The target is the TfoX N-terminal domain-containing protein from Candidatus Staskawiczbacteria.

Target sequence: MVKDNSFYKYIIYDVLHNIQGITSKSMFGGWGIYKNGKIFAIIIENELYFKESSGNKKYFEHISSHKFSYDRKGKTIEMAYWLVPEELLENRQEIRELLEISIK

Starting nanobody (VHH), numbered sequentially along the chain: QVQLQESGGGSVQAGGSLRLSCVASGSIFDFLRVDWYRQAPGKQRELVAGIFVSGNTNYGDFVKGRFTISRDNAKNTVYLQMDSLKPEDTAVYYCAATPLRGLRSSPTYWGHGTQVTVSS

Here is the predicted structure of the unmutated complex.
Amino acid sequence: MVKDNSFYKYIIYDVLHNIQGITSKSMFGGWGIYKNGKIFAIIIENELYFKESSGNKKYFEHISSHKFSYDRKGKTIEMAYWLVPEELLENRQEIRELLEISIK
Amino acid sequence: QVQLQESGGGSVQAGGSLRLSCVASGSIFDFLRVDWYRQAPGKQRELVAGIFVSGNTNYGDFVKGRFTISRDNAKNTVYLQMDSLKPEDTAVYYCAATPLRGLRSSPTYWGHGTQVTVSS
């Protein structure tokens, strides 16, 4: 199977550059991203989502983000993963701080 | 929309200690990086200490372990504990804040400052 991995490469090799302990694994038409063996983010359809934590929920609500969702059998299924808006990806200091509060 | 109020300044002998406080108004305190800057007469304003939303900290090189920054989000307050004070620490100390969203190296909000005077 051939995927366009340009966004994945951007996240791993640019956005998360020089962060210790970052690994990734292909999953469900996308990627799981781990810090020290613990999943904290997923990539689906060229969007980055951070797993909800006690440290990051209020922040994502404050910036009016939304959780990843999909439809199954006429119902909307919501996952506890918050969209990281594309403009945040351009600010490495902001992303690093958001990662820190997400994994606490 | 955020107002910052410093307190705890004053006069102290060299070798003494002071604790500065910065109280922030508004509901977004938990999402602010907060810094202490200082400015002596005729000098440029310089970073003393900063504390990120995560609790991570940094310090200006001249601090050399003498100062400690901390935050108490329940009280919307950041503290600067200053120990082993020297006459060279005499300055106006400013509290400054930067929102996490769009985080940058320069602060968005500034307090009015509090005078610290260290006599020999």

All structures and effects on binding described here are computed estimates, untested by experiment.

Trial 1 combines V53F and S54T in the binder's CDR2 with R104G in CDR3. Against the working design, initially the starting sequence, these substitutions are predicted to give a poorer binder. Val53 and Ser54 both hydrogen-bond to target Glu97, and Ser54 also to target Lys104, while Arg104 only grazes target Gln93. The variant has no reliable pose, so crowding near Glu97 is only a possibility.

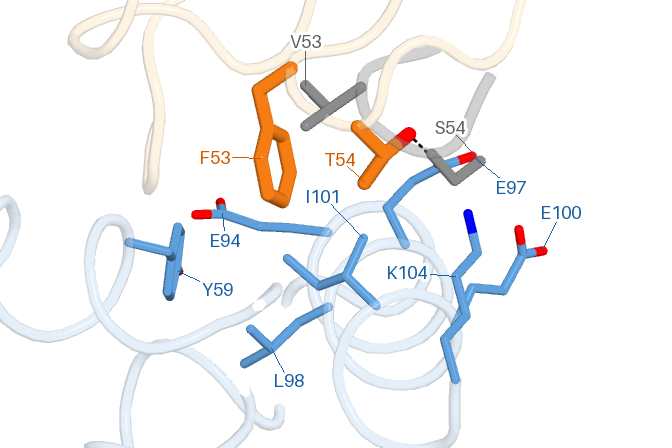
S54T and V53F near target Glu97, Ile101 and Lys104, with old side chains gray, new ones orange and target residues blue. Dashes in these pictures mark polar contacts in a single prediction; the text follows the consensus of the predictions, so the two can differ.

In trial 2, introducing S54V, R101H and R104G lowers predicted affinity. Valine lacks the hydroxyl that Ser54 offers target Glu97, and a mostly neutral histidine is a poor substitute for Arg101 in its salt bridge with target Glu94. Either loss could matter, but the variant cannot be placed with confidence.

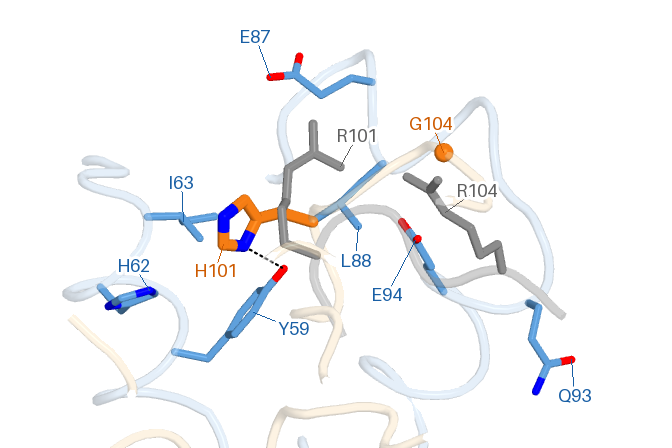
R101H and R104G with target Leu88, Gln93 and Glu94.

Trial 3 examines R33N in CDR1, V53I and S106R. Modeled binding is diminished. Of the original residues, only Val53 has a steady target contact, with Glu97. The new binding mode is uncertain, and the old contacts do not explain the decline.

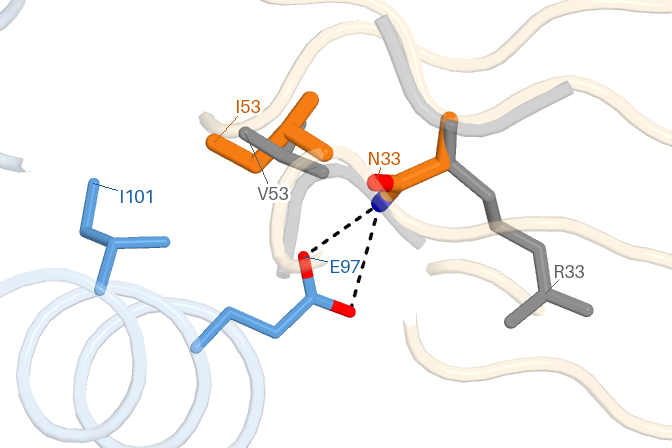
V53I and R33N with target Glu97 and Ile101.

Owing to V53N and S105T in trial 4, the complex is expected to weaken. A polar amide replaces the valine resting on target Glu97, and a methyl group is added to a serine that just brushes target Gln93. No dependable pose emerges to separate their effects.

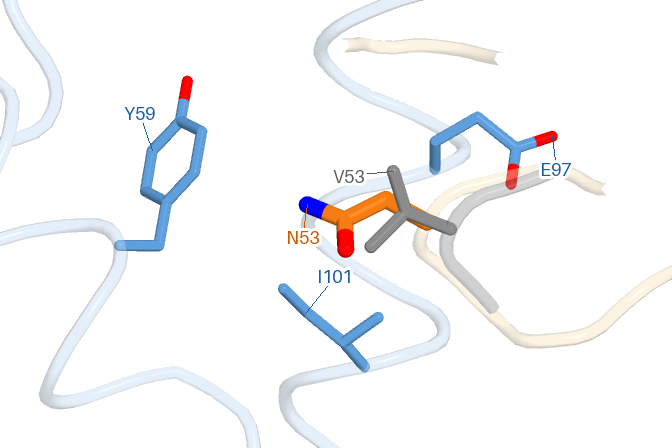
V53N with target Tyr59, Glu97 and Ile101.

In trial 5, F31M is predicted to leave binding about the same. Phe31 in CDR1 lies against target Lys58, Tyr59 and His62. Methionine keeps only Tyr59, but binder Asp30 picks up Lys58, which may compensate. The starting sequence remains the working design.

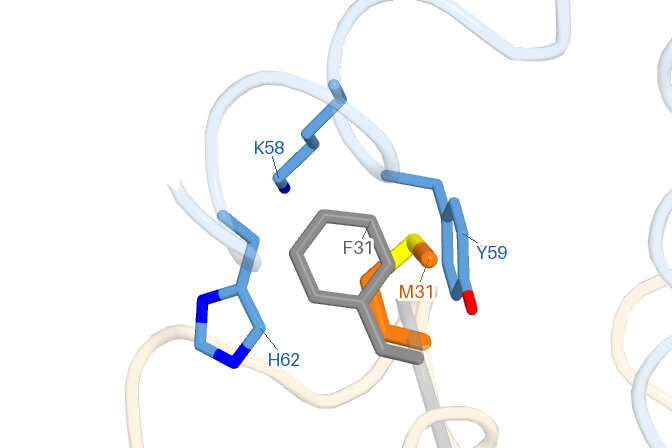
F31M with target Lys58, Tyr59 and His62.

Introducing V53N, N56Q and T108D in trial 6 raises predicted affinity. The pose shifts. Binder residue 53 trades target Glu97 for Ile101, and Gln56 rests on target Gln93, whereas the shorter asparagine only skimmed target Glu100. Asp108, like the threonine before it, has no steady contact.

Binder Phe52 gains target Gln93, and Leu100 gains target Leu98 and a backbone hydrogen bond to Tyr59. This apparently outweighs losing Ser54's bond to target Lys104, along with Arg101's salt bridge to Glu94 and contact with Leu88. No single substitution can be credited, and V53N was also part of the decline in trial 4. All three enter the working design.

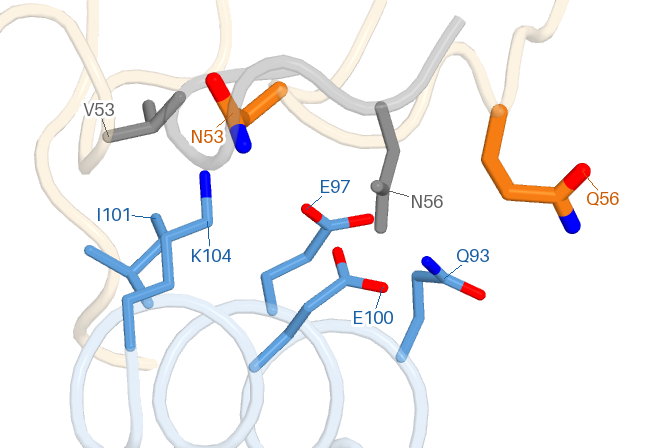
V53N and N56Q with target Gln93, Glu97, Glu100, Ile101 and Lys104.

Trial 7 examines F52H. Computed binding is greatly diminished. Phe52 lies across target Gln93, Glu94 and Glu97, whose side chains offer nonpolar methylene groups beneath their polar tips. The smaller, more polar imidazole may cover these less well, though no trustworthy pose confirms it.

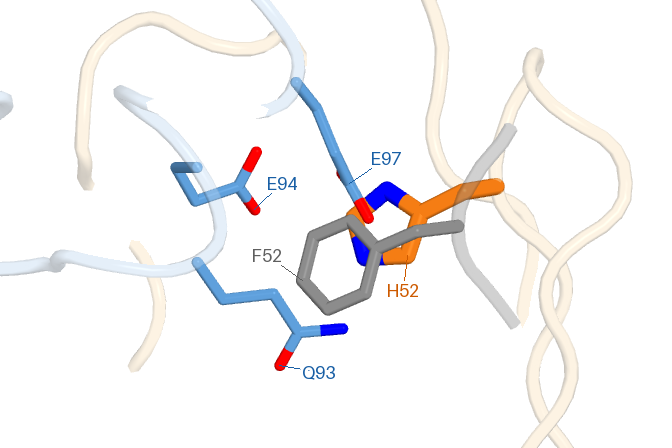
F52H with target Gln93, Glu94 and Glu97.

With F52V, S54P and Y109H in trial 8, the modeled complex weakens sharply. Valine removes the ring at 52, and proline has neither a hydroxyl nor a backbone NH to offer target Glu97. Tyr109 had only marginal contact with target His62. The CDR2 changes are the likelier causes, but the pose is unresolved.

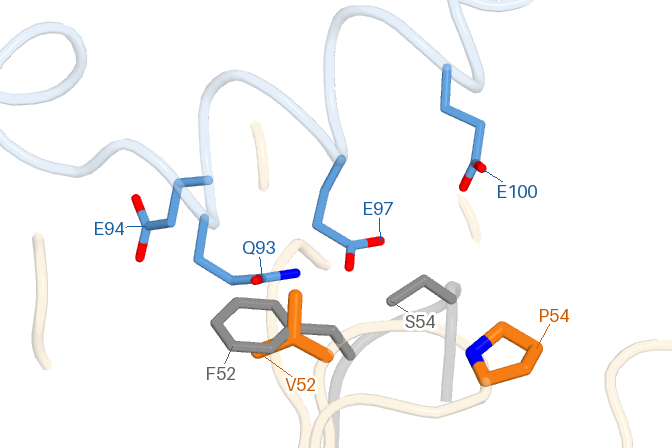
F52V and S54P laid onto the earlier design's pose, with target Gln93, Glu94, Glu97 and Glu100.

In trial 9, R33H, F52Y and N53T are predicted to give a far poorer binder than the working design. Beforehand, Arg33 grazes target Glu94, Phe52 covers Gln93, Glu94 and Glu97, and Asn53 meets Ile101. With three changes and no reliable pose, the cause cannot be assigned.

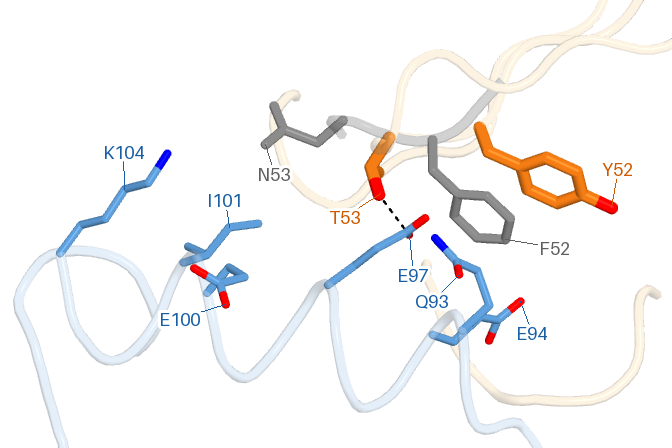
F52Y and N53T with target Gln93, Glu94, Glu97 and Ile101.

Introducing F52Y alone in trial 10 greatly increases predicted affinity. Tyrosine keeps the ring's contacts with target Gln93, Glu94 and Glu97 and adds a hydrogen bond to Glu94, while binder Ser27 gains target Lys58. A hydroxyl on the ring plausibly suits this site because it can pair with a carboxylate without sacrificing packing. The decline in trial 9 therefore points to R33H, N53T or the combination. Tyr52 joins the working design.

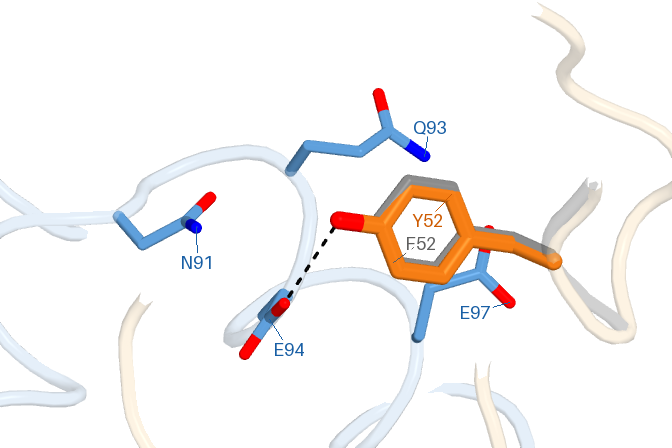
F52Y with target Asn91, Gln93, Glu94 and Glu97.

Trial 11 examines Q56E and L100R. Modeled binding is severely diminished. Leu100 nestles among target Tyr59, Glu94, Glu97 and Leu98, a partly hydrophobic site where a long, charged arginine may not fit. Glu56 puts negative charge at a position touching target Gln93, near the acidic Glu94 and Glu97. Both explanations are tentative, as the variant finds no convincing pose.

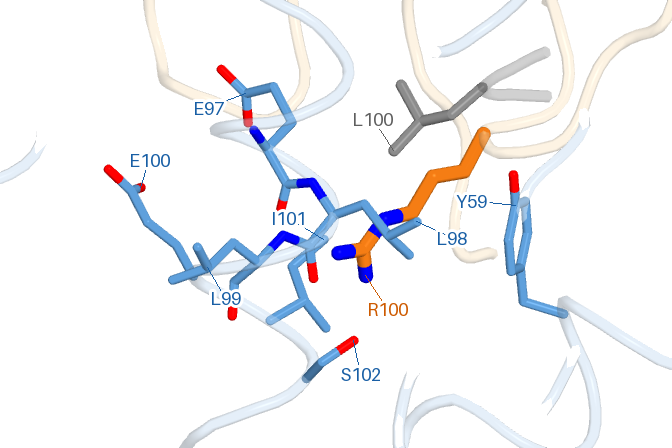
L100R laid onto the earlier design's pose, with target Tyr59, Glu97, Leu98 and Ile101.

Owing to Y52W, N53R and L103F in trial 12, the complex is predicted to weaken greatly. Tryptophan is bulkier and lacks the hydroxyl that Tyr52 can offer target Glu94. Arginine at 53, beside target Ile101, could be repelled by nearby Lys104. Leu103 had no steady contact to lose. The variant's placement is too uncertain to test these ideas.

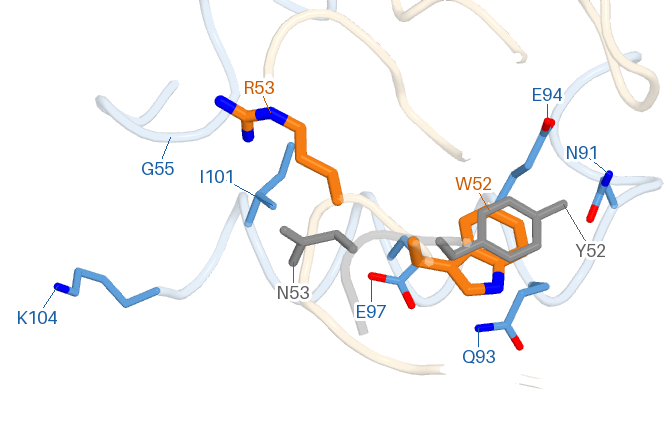
Y52W and N53R with target Glu94, Glu97, Ile101 and Lys104.

In trial 13, G102S and L103P are expected to leave a much poorer binder. The backbone hydrogen bond from Gly102 to target Glu94 disappears, and neither new residue holds a steady contact. Glycine permits backbone angles that other residues disfavor and proline restricts them, so the pair may reshape the CDR3 loop.

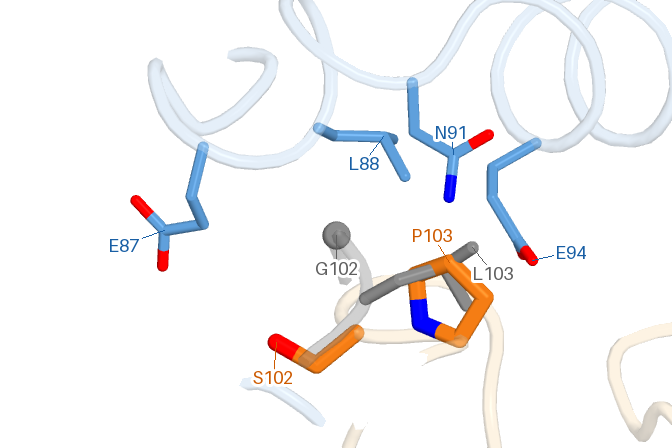
G102S and L103P with target Glu87, Leu88, Asn91 and Glu94.

Introducing N53P, Q56N and S106T in trial 14 sharply lowers computed affinity. Pro53 gives up target Ile101 and only skims Glu97, the shortened residue 56 loosens its hold on target Gln93, and residue 106 still has no steady contact. In CDR1, target Lys58 passes from Ser27 and Ile28 to Phe31, which loses target Asn56. The loosening thus appears to spread beyond CDR2.

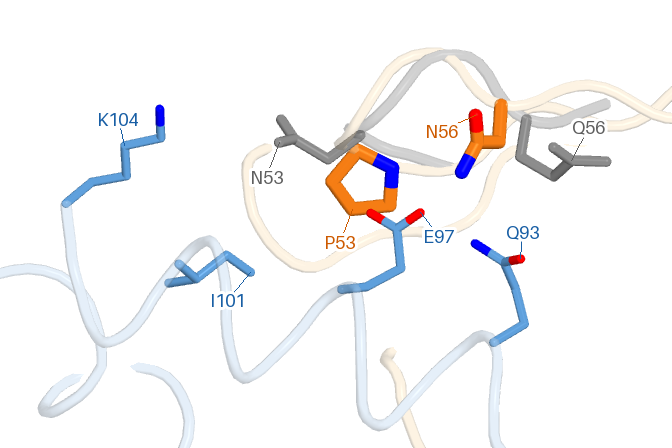
N53P and Q56N with target Gln93, Glu97, Ile101 and Lys104.

Trial 15 examines F31V and N53Q. Predicted binding is strongly diminished. Phe31 by now spans target Gly55, Asn56, Tyr59, Leu98 and Ile101, a patch that valine is probably too small to fill. Glutamine also lengthens the side chain facing Ile101, and without a credible pose the effects cannot be separated.

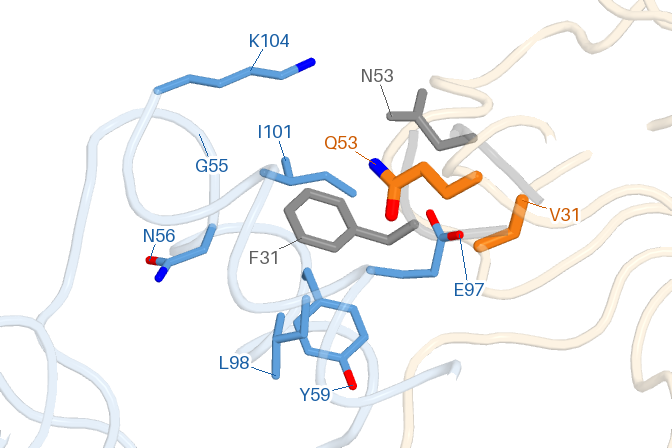
F31V and N53Q laid onto the earlier design's pose, with target Gly55, Asn56, Tyr59, Leu98 and Ile101.

With Y52F and S54N in trial 16, the modeled complex weakens greatly. Y52F removes the hydroxyl bonding to target Glu94, reversing the gain of trial 10. Asparagine may also disturb the hydrogen bonds that Ser54 makes to target Glu97, although its position cannot be established.

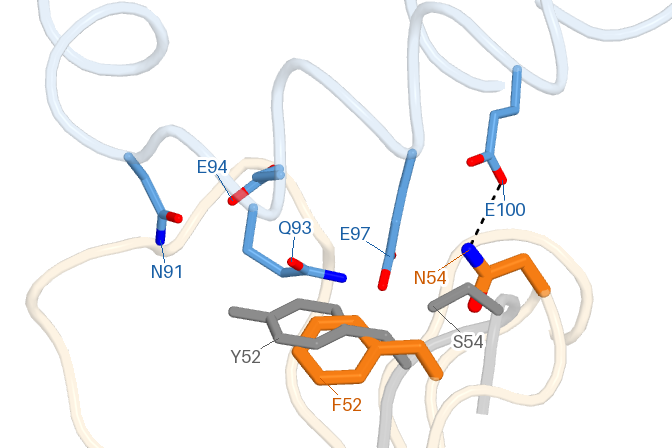
Y52F and S54N with target Gln93, Glu94 and Glu97.

In trial 17, F31W, Q56L and G102I are predicted to give a far poorer binder than the working design. Tryptophan could overfill the site around target Tyr59 and Leu98, leucine removes the amide next to target Gln93, and isoleucine may constrain the backbone that bonds to target Glu94. No dependable pose shows which matters.

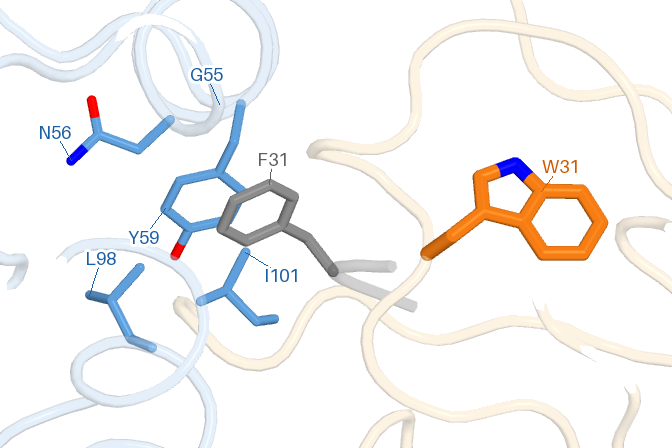
F31W laid onto the earlier design's pose, with target Gly55, Asn56, Tyr59, Leu98 and Ile101.

Introducing N53H and Y109W in trial 18 increases predicted affinity. His53 keeps the contact with target Ile101 and adds a hydrogen bond to Lys104, as suits a ring that can both pack and accept a bond. Trp109 still rests on target His62 but loses the tyrosine's hydrogen bond to it, and binder Asp108 now bonds to His62 instead. Binder Pro99 gains target Tyr59 and Ile63, while Ser27 loses Lys58 and Ile28 loses His62. The gain belongs to the pair, and both enter the working design.

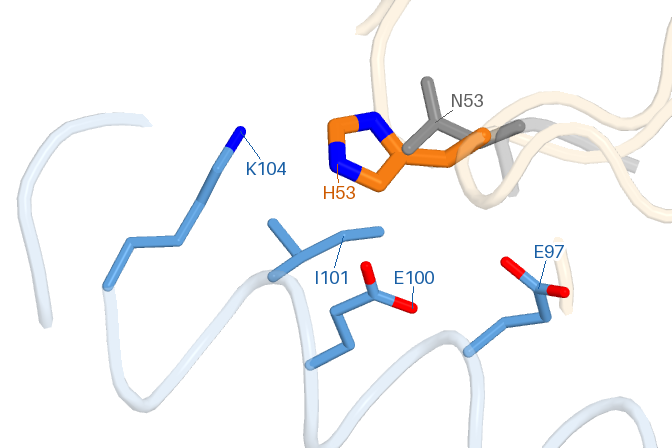
N53H with target Glu97, Glu100, Ile101 and Lys104.

Trial 19 examines I28E. Computed binding is greatly diminished. Ile28 packs against target Lys58 and Tyr59, whereas glutamate makes no steady contact despite the nearby positive charge. Binder Asp30 loses target Ile101, and Phe31 gains Lys58 but loses Gly55 and Asn56. The site seems to favor nonpolar packing along the lysine's side chain over charge pairing.

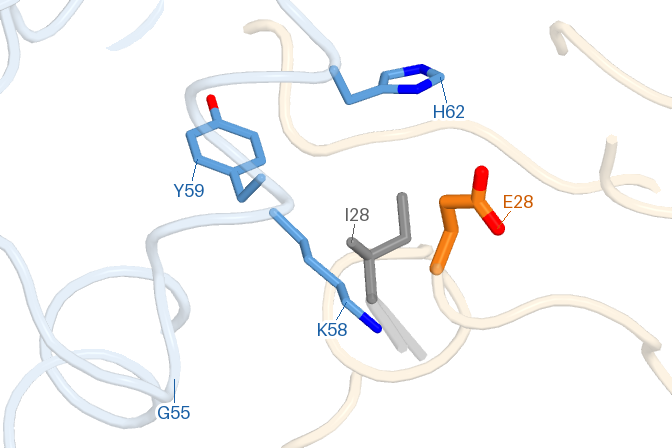
I28E with target Gly55, Lys58, Tyr59 and His62.

The best design overall comes from trial 18 and carries F52Y, V53H, N56Q, T108D and Y109W. It is predicted to bind far better than the start, with a confidently modeled interface.

Final sequence: QVQLQESGGGSVQAGGSLRLSCVASGSIFDFLRVDWYRQAPGKQRELVAGIYHSGQTNYGDFVKGRFTISRDNAKNTVYLQMDSLKPEDTAVYYCAATPLRGLRSSPDWWGHGTQVTVSS

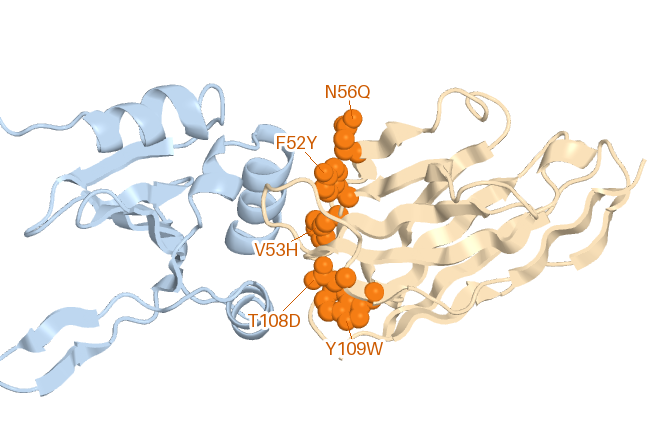
The whole final complex, with the target pale blue, the binder pale orange and side chains that differ from the start as orange spheres.

The predictions favor a binder that combines nonpolar packing around target Tyr59, Leu98 and Ile101 with hydrogen bonds to target Glu94 and Glu97. Binder Ile28, Phe31 and Leu100 supply the hydrophobic side chains, with Pro99 against target Tyr59, His62 and Ile63. Position 52 favors tyrosine, the clearest isolated gain, which covers the acidic helix and bonds to Glu94. The small, polar Ser54 engages Glu97, and the backbone of Arg101 and the flexible Gly102 engages Glu94. With support only from combined substitutions, the models also favor His53 by target Ile101 and Lys104, Gln56 by Gln93, and Asp108 and Trp109 by His62.

The clearest things to avoid are glutamate at binder position 28 and histidine or phenylalanine in place of Tyr52. Combined trials also caution against arginine at 100, valine or tryptophan at 31, proline at 53, and replacing Ser54 or Gly102.